Shaping a nanobody against a DUF1643 protein

The starting design is a 116-residue nanobody that sits against loops and helical parts of its target, a DUF1643 domain-containing protein from Verrucomicrobiota. All structures and outcomes here come from computation, not from experiment.

Target sequence: MMRNDCVFSRDRRYRYTLIHRWDELLNPERGIAWICLNPSTADENQLDPTLRRIRAFSAAWGYGYFVMLNAFAWRATLPADMKRVADPVGPDNDRWIAHWAARVDRVMLGWGEHGAHLGRDRAVLRLLNPANTFCLQRNASTQPKHPLYVAQATPPAPFAFPALEAPPQ

Starting nanobody: QVQLVESGGGLVQPGGRLRLSCAASGFTSGIDYMMWYRQSPGTERELVAAILMGDGQTDYGDSVKGRFTISRDNAKTTVYLEMNSLKPEDTATYYCSAHDDLDDYWGRGTQVTVSS

Co-folded model of the target and the binder:
């Protein structure tokens, strides 16, 4: 049985963090964060394909645990269902993102095209430090591709932040 | 003009097998990832199987691991789902899905019914 440490909202509609540990010997305290689109409703009790792929990447790079974060904390299997919710981000999500981004060695982005919904991609980037923020690949819109869509052997690349403070014209 | 067309669904007895096909056409930027989802009435869609089109890496939902196999034919941009040891709980509408560089696309679905 897999043991994941999760933080949910009280009503469990939001999942803010999922921590999965596998290395108790070599690098137990070396952590990596991943920020994808939103949590699935089914993944709290076991690794789904996304979490298995994330573990494979993270372990190959020498990390002992990951923290799964998301641009939107609302639990839904399909992005379309998440997009229909009035507040898909969740009231505590920014606090948890900022907390873990400051504590791990590397932050991997993988929210895909839907991360632009409500300007959320920009809002999350404002919480992060470019010096430790990476992705696997970018799509044609320059969004970081979800890890499921990228070959296992792909190395991480620094994520170039876009301009975040352009004023309204 | 993007199309995903599923076929191969039907009625089968428990312990039986089926092979689903999904033919993709009209994609100009290529397809990164193809998937099978399923949905029973009153439930949310669940991922069944997926394949990364570049290197053939596969992923499976826990409920079907070891019984179902996804495969691909990149020359025709087609994926298959071999479904073995079918159970009544596998009864669902099976949807093909594809992710290109930007967007997700869905087929109309094909019905699989496992009943004695």
């Amino acid at each position: 049985m897999m043991r994941n440490d999760c933080v949910f909202s009280r009503d469990r509609r939001y999942r803010y963090t999922l921590i999965h540990r596998w290395d108790e010997l070599l690098n137990p305290e070396r952590g990596i964060a991943w920020i994808c689109l939103n949590p699935s409703t089914a993944d709290e009790n076991q690794l789904d394909p996304t979490l298995r792929r994330i573990r494979a990447f993270s372990a190959a790079w020498g990390y002992g645990y990951f923290v799964m974060l998301n641009a939107f904390a609302w639990r839904a299997t399909l992005p379309a269902d998440m997009k229909r919710v009035a507040d898909p981000v969740g009231p505590d999500n920014d606090r948890w993102i900022a907390h873990w981004a400051a504590r791990v060695d590397r932050v991997m982005l993988g929210w895909g095209e839907h991360g632009a919904h409500l300007g959320r991609d920009r809002a999350v980037l404002r919480l992060l430090n470019p010096a430790n923020t990476f992705c696997l690949q970018r799509n044609a819109s320059t969004q970081p591709k979800h890890p499921l869509y990228v070959a296992q052997a792909t190395p991480p690349a620094p994520f170039a932040f876009p301009a975040l403070e352009a004023p309204p014209q | 003009q993007v199309q995903l067309v599923e076929s191969g669904g039907g009625l089968v007895q428990p312990g039986g097998r089926l092979r689903l096909s999904c033919a993709a056409s009209g994609f100009t930027s290529g397809i990164d990832y193809m998937m099978w989802y399923r949905q029973s009435p009153g439930t949310e869609r669940e991922l069944v199987a997926a394949i990364l089109m570049g290197d053939g890496q596969t992923d499976y939902g826990d409920s079907v691991k070891g019984r179902f196999t996804i495969s691909r034919d990149n020359a025709k941009t087609t994926v298959y789902l071999e479904m073995n040891s079918l159970k009544p709980e596998d009864t669902a509408t099976y949807y093909c899905s594809a992710h290109d560089d930007l967007d997700d696309y869905w087929g109309r679905g094909t019905q699989v019914t496992v009943s004695s």

Numbering runs sequentially along each chain, not by an antibody scheme. All three binding loops meet at target Tyr149, through Tyr33 in CDR1, Leu52 in CDR2 and His99 in CDR3. Binder Asp32 and Asp101 form salt bridges with target Lys145, while binder Asp59 and Asp62 pair with target Arg53 and Arg52, respectively. From the framework, Leu47 rests on target Pro49 and Trp106 on target Leu78. Each round changes the binder, beginning from the best design so far.

1. What do L52F and D101Y do? Leu52 lies against target Tyr149 and Ala151, while Asp101 touches target Asn139, hydrogen-bonds to the Ala140 backbone and pairs with Lys145. Result: the variant scores far below the start. It has no reliable pose, perhaps because the rings fit poorly or because tyrosine cannot form the salt bridge.

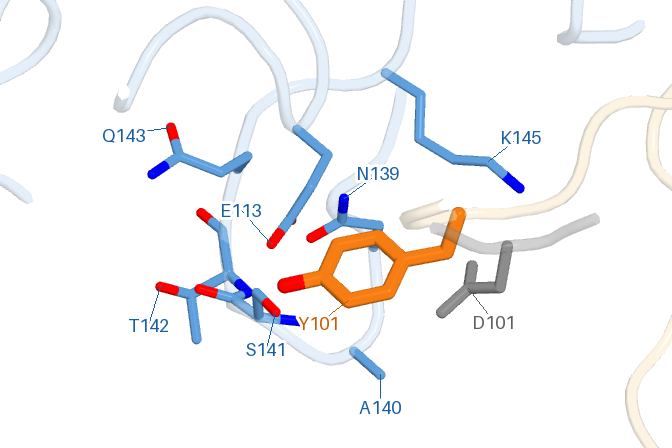
D101Y overlaid on the earlier pose near target Asn139 and Lys145, with the old side chain gray, the new one orange and target residues blue. In every panel, a dashed line is a polar contact in that particular model; the text goes by what most predictions agree on, which may be fewer bonds.

2. How do D55V and L102I fare? Asp55 in CDR2 only grazes target Ala151 and Gln152, and Leu102 in CDR3 rests on target Asn139. Result: the pair comes out far behind the start. Val55 stays marginal, Ile102 meets target Glu113 instead, and binder Asp101 and Tyr60 lose hydrogen bonds. Despite some gains elsewhere, the binder seems to settle less favorably.

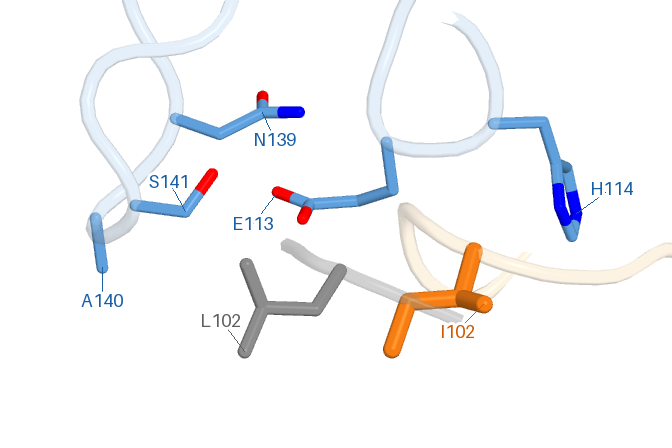
L102I beside target Glu113, His114 and Asn139.

3. What follows from Y33L and L102H, given that Tyr33 covers target Leu148 and Tyr149, and Leu102 meets target Asn139? Result: the design is far inferior to the start by the score. Leu33 keeps both neighbors, but His102 only brushes target Glu113. Binder Asp59 switches from target Arg53 to Arg52, which loses its bridge to binder Asp62, so disturbed charge pairing may contribute.

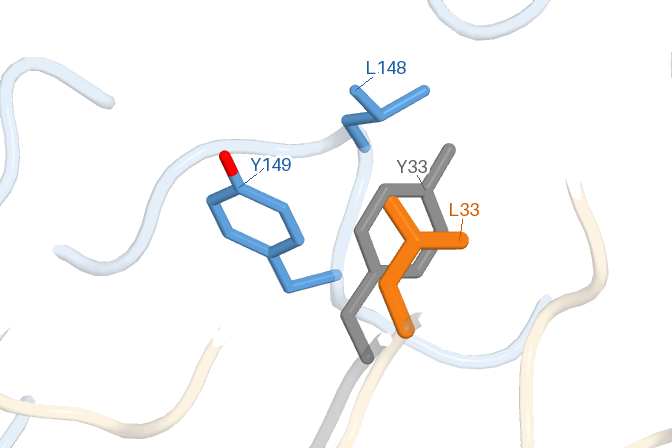
Y33L with target Leu148 and Tyr149.

4. What about L52V, H99D and D101L together? Leu52 and His99 both touch target Tyr149, and Asp101 pairs with target Lys145. Result: the combination is predicted to be very harmful. No dependable placement emerges. Shrinking two side chains around the target's ring while removing a salt bridge plausibly takes away too much support.

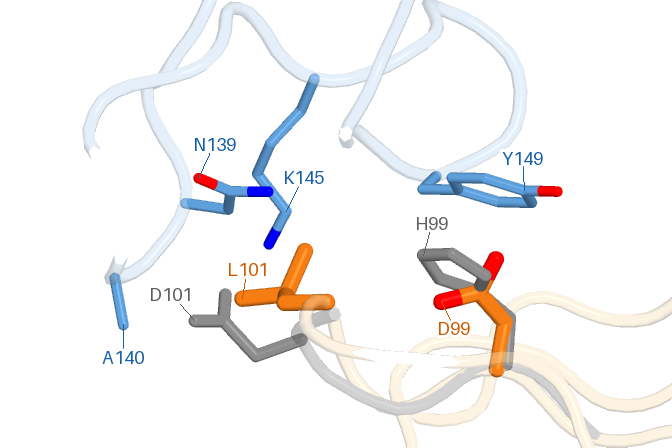
D101L and H99D superimposed on the earlier pose, near target Asn139, Lys145 and Tyr149.

5. Where do L52S and D59L lead? Both sit in CDR2, Leu52 against target Tyr149 and Ala151, and Asp59 opposite the positive charge of target Arg53. Result: this design scores far below the start. Ser52 finds no lasting partner, and Leu59 touches target Pro49 in place of the salt bridge. New framework contacts with target Thr77 apparently cannot compensate.

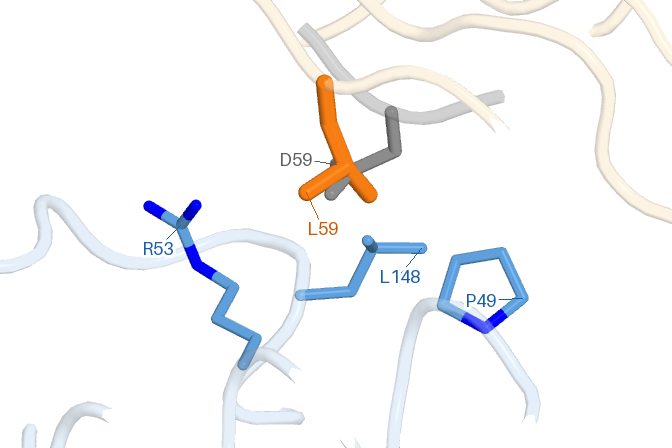
D59L among target Pro49, Arg53 and Leu148.

6. What if D59L comes with Y33V? This replaces the acid facing target Arg53 and the ring lying on target Leu148 and Tyr149. Result: the variant comes out behind the start, though less severely than in round 5. Val33 reaches only Tyr149, and Leu59 touches Arg53 without balancing its charge. Either loss could matter, even though binder Gln57 now hydrogen-bonds to that arginine.

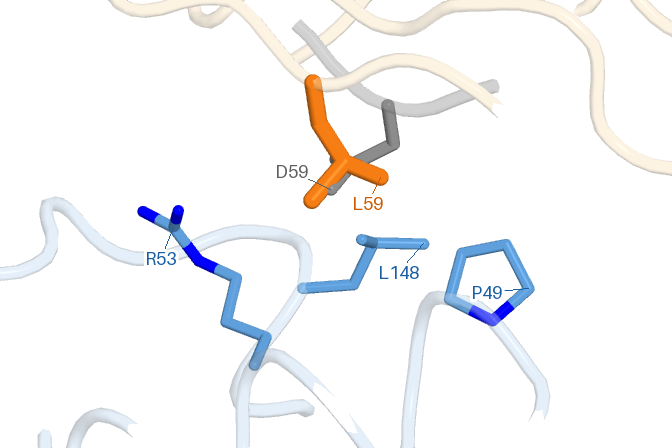
D59L shown with target Pro49, Arg53 and Leu148.

7. How does the design respond to D59V and L102T, where Asp59 pairs with target Arg53 and Leu102 leans on target Asn139? Result: it is far inferior to the start by the score. Its position on the target is uncertain, so the missing negative charge is only a possible explanation.

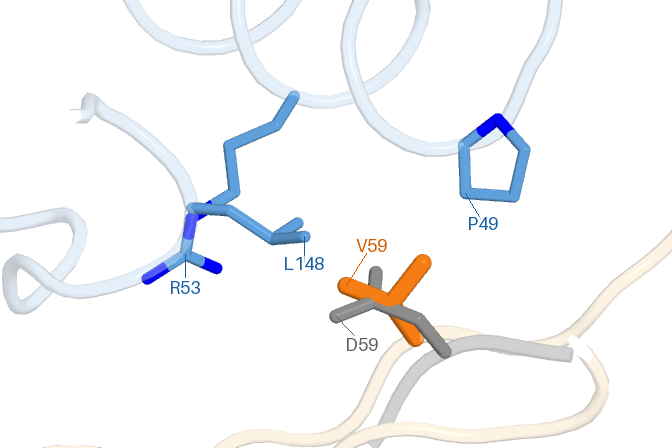
D59V near target Pro49, Arg53 and Leu148.

8. What is the effect of Y33I and L102F? The outgoing tyrosine contacts target Leu148 and Tyr149, and the outgoing leucine target Asn139. Result: the pair is predicted to be harmless, about level with the start, and is not carried forward. Ile33 keeps both contacts, Phe102 lies on target Ala140, and binder Met35 reaches target Tyr149. Framework Glu44 and Arg45 hydrogen-bond to target Thr77. Position 33 can apparently do without a ring in this setting.

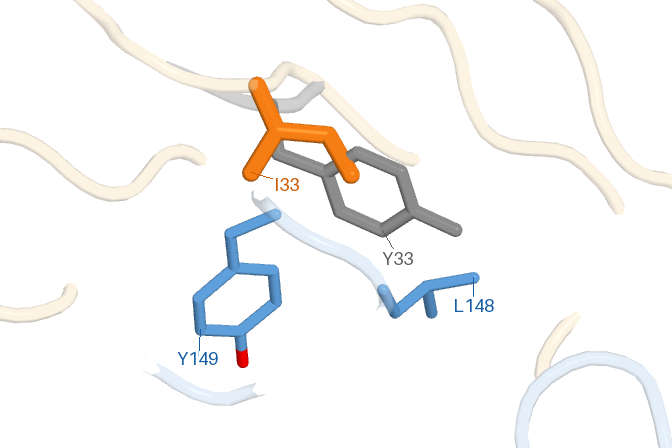
Y33I next to target Leu148 and Tyr149.

9. What happens with L52I, D101Q and L102Y? Leu52 touches target Tyr149 and Ala151, Asp101 bridges to target Lys145, and Leu102 meets target Asn139. Result: the trio scores far below the start. With no trustworthy pose, the cause stays open, though isoleucine branches closer to the backbone than leucine, and glutamine lacks aspartate's charge.

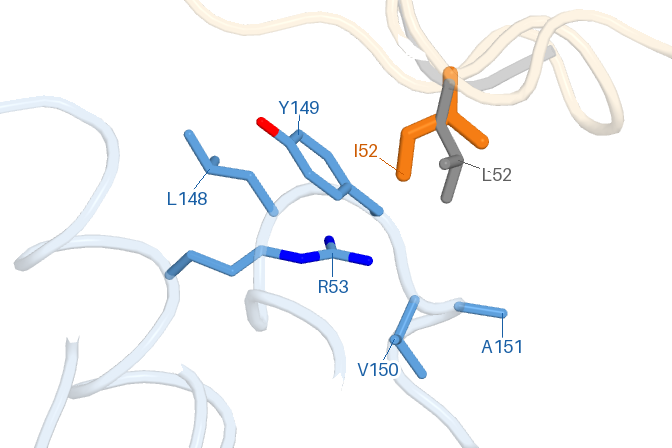
L52I with target Arg53, Tyr149 and Ala151.

10. How do two CDR3 changes, H99L and D101Q, play out? His99 sits against target Tyr149, and Asp101 engages target Asn139, Ala140 and Lys145. Result: they are predicted to be strongly harmful. The binder cannot be placed with confidence. Losing the histidine ring, the negative charge or both may be responsible.

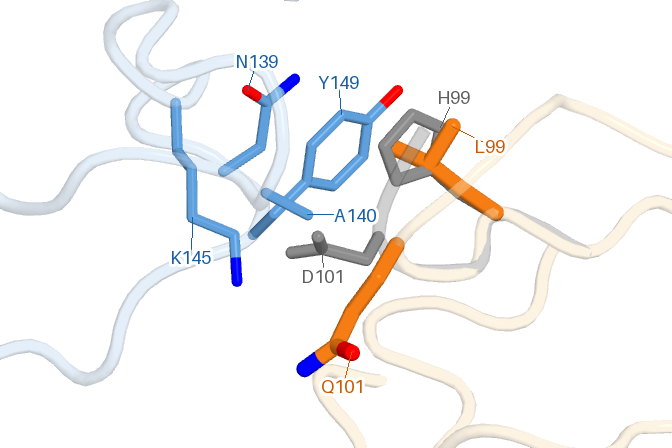
D101Q and H99L laid over the earlier pose, beside target Asn139, Lys145 and Tyr149.

11. What if H99L is paired with Y33V instead? Both original rings contact target Tyr149, and Tyr33 also reaches target Leu148. Result: the design comes out far behind the start, again without a reliable pose. Since binder Asp101 is retained, reducing the side chains around target Tyr149 seems enough to unsettle the interface.

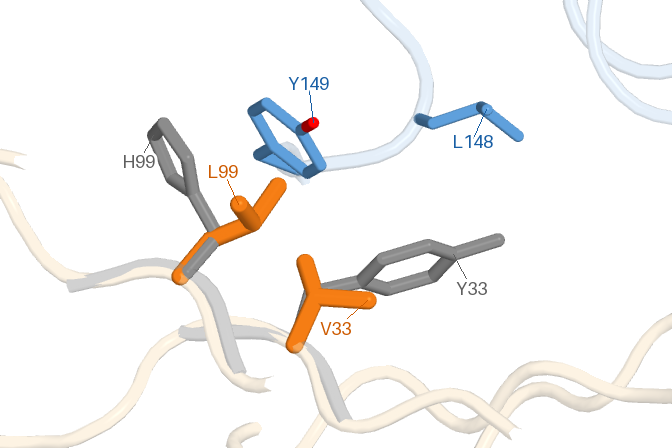
Y33V and H99L placed on the earlier pose, with target Leu148 and Tyr149.

12. What do L102I and D104L bring to CDR3? Leu102 rests on target Asn139, while Asp104 only skims target His114 and Tyr149. Result: by the score, the variant is far inferior to the start. Ile102 meets target Glu113, as in round 2, and Leu104 has no consistent partner. Contacts appear nearby, but binder Asp62 loses its bridge to target Arg52 and binder Trp106 leaves target Leu78, suggesting a cost to the framework's fit.

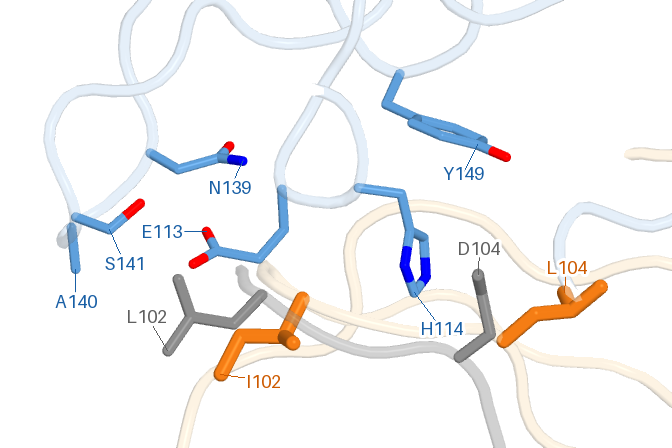
L102I and D104L near target Glu113, His114, Asn139 and Tyr149.

13. How do H99V and D101E compare with the histidine on target Tyr149 and the aspartate paired with target Lys145? Result: the new pair scores far below the start. No convincing pose is found. Keeping an acid at position 101 is evidently insufficient here, perhaps because valine cannot replace the histidine ring.

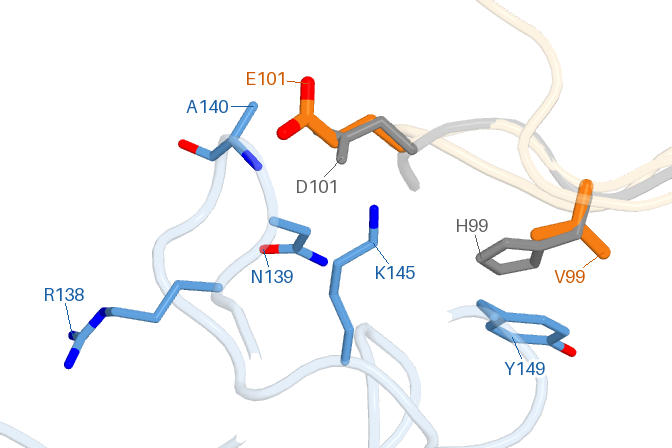
D101E and H99V overlaid on the earlier pose, near target Asn139, Lys145 and Tyr149.

14. What comes of Y33I and L102P? Tyr33 lies on target Leu148 and Tyr149, and Leu102 on target Asn139. Result: the variant comes out ahead of the start and becomes the best design so far, carrying both changes forward. Ile33 keeps both partners, and Pro102 rests on target Glu113. Binder Met35 and Tyr37 gain contacts with target Tyr149 and Thr77, respectively, although binder Asp101 loses its salt bridge and binder Glu44 nears the similarly charged target Asp81. Round 8 differs only at position 102, so proline is favored over phenylalanine here, possibly because it restrains the loop in a useful shape. Touching Glu113 is unlikely to be the whole reason, since Ile102 does that too.

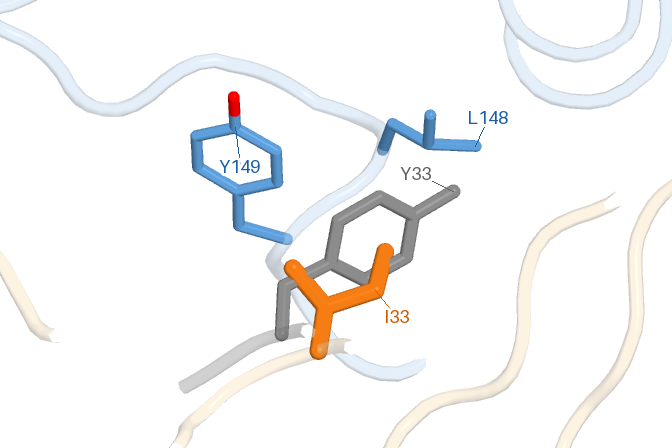
Y33I alongside target Leu148 and Tyr149.

15. What do D32P, I33F and D101E do to this design? Asp32 in CDR1 now only brushes target Lys145, Ile33 contacts target Leu148 and Tyr149, and Asp101 touches target Asn139. Result: the variant is superior by the score to the round 14 design, and all three changes are kept. Pro32 makes no regular contact, while Phe33 covers the same two residues. The longer Glu101 hydrogen-bonds to target Asn139 and the backbone of target Glu113, despite that residue's like charge. Binder Gln57 gains a hydrogen bond to the target Val150 backbone, while binder Met35 and Ala50 lose contacts. The added bonds may outweigh these costs, but no single change can take the credit.

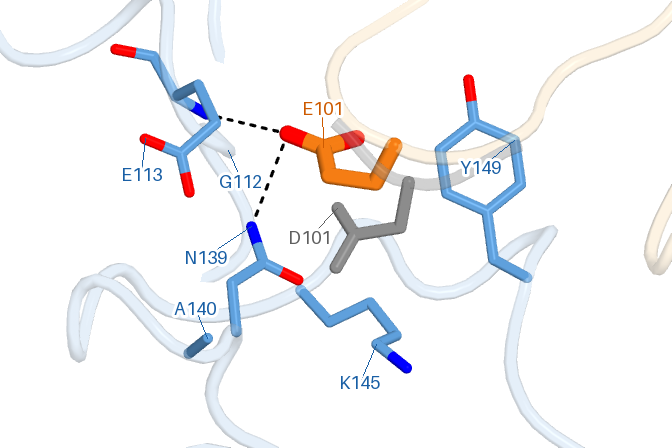
D101E among target Gly112, Glu113, Asn139 and Lys145.

16. Where do F33A, E101D and P102Y take the design? Phe33 covers target Leu148 and Tyr149, Glu101 bonds to target Glu113 and Asn139, and Pro102 lies against target Glu113. Result: it scores far below the best design so far and has no dependable pose. Lost hydrophobic surface, a shorter acid and a less restrained loop are all plausible causes.

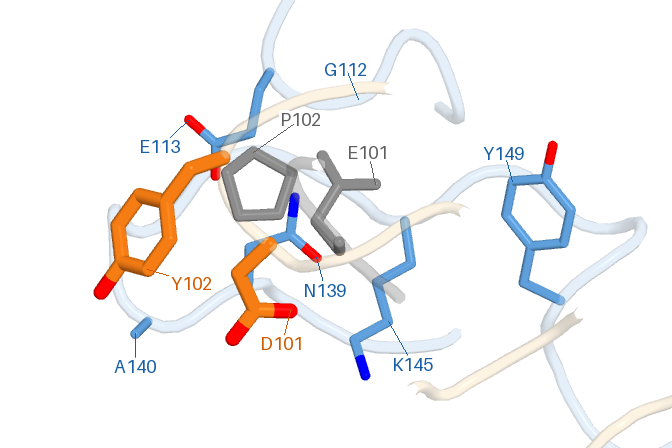
E101D and P102Y with target Glu113, Asn139 and Lys145.

The best design overall comes from round 15 and differs from the start by D32P, Y33F, D101E and L102P. Its interface is predicted with confidence.

Final nanobody: QVQLVESGGGLVQPGGRLRLSCAASGFTSGIPFMMWYRQSPGTERELVAAILMGDGQTDYGDSVKGRFTISRDNAKTTVYLEMNSLKPEDTATYYCSAHDEPDDYWGRGTQVTVSS

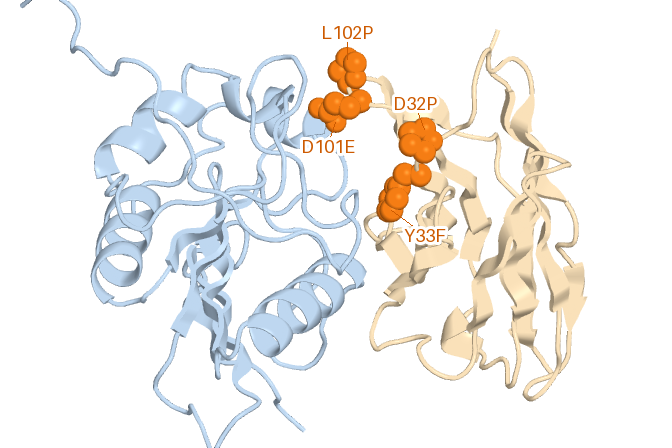
The whole final complex, with the target pale blue, the binder pale orange and side chains that differ from the start as orange spheres.

What does this target want from a binder? The predictions favor good coverage of target Leu148 and Tyr149, with a sizeable hydrophobic residue such as phenylalanine or isoleucine at binder position 33, supported by Leu52 and His99. They also favor acids facing the target's arginines: binder Asp59 opposite Arg53, and binder Asp62 opposite Arg3 and Arg52. In CDR3, the preferred combination has Glu101 hydrogen-bonding to target Glu113 and Asn139, next to a rigid Pro102, and it needs no salt bridge to target Lys145. Binder Gln57 adds hydrogen bonds to the target backbone, while framework Tyr37, Arg45, Leu47 and Trp106 extend the interface over target Thr77, Pro49 and Leu78.

The predictions argue against small side chains at binder position 33, hydrophobic replacements for Asp59, uncharged residues at 101, and the replacements tried for Leu52 and His99. Every variant with one of these comes out behind, although each carries other changes too, so these cautions rest on recurring patterns rather than isolated effects.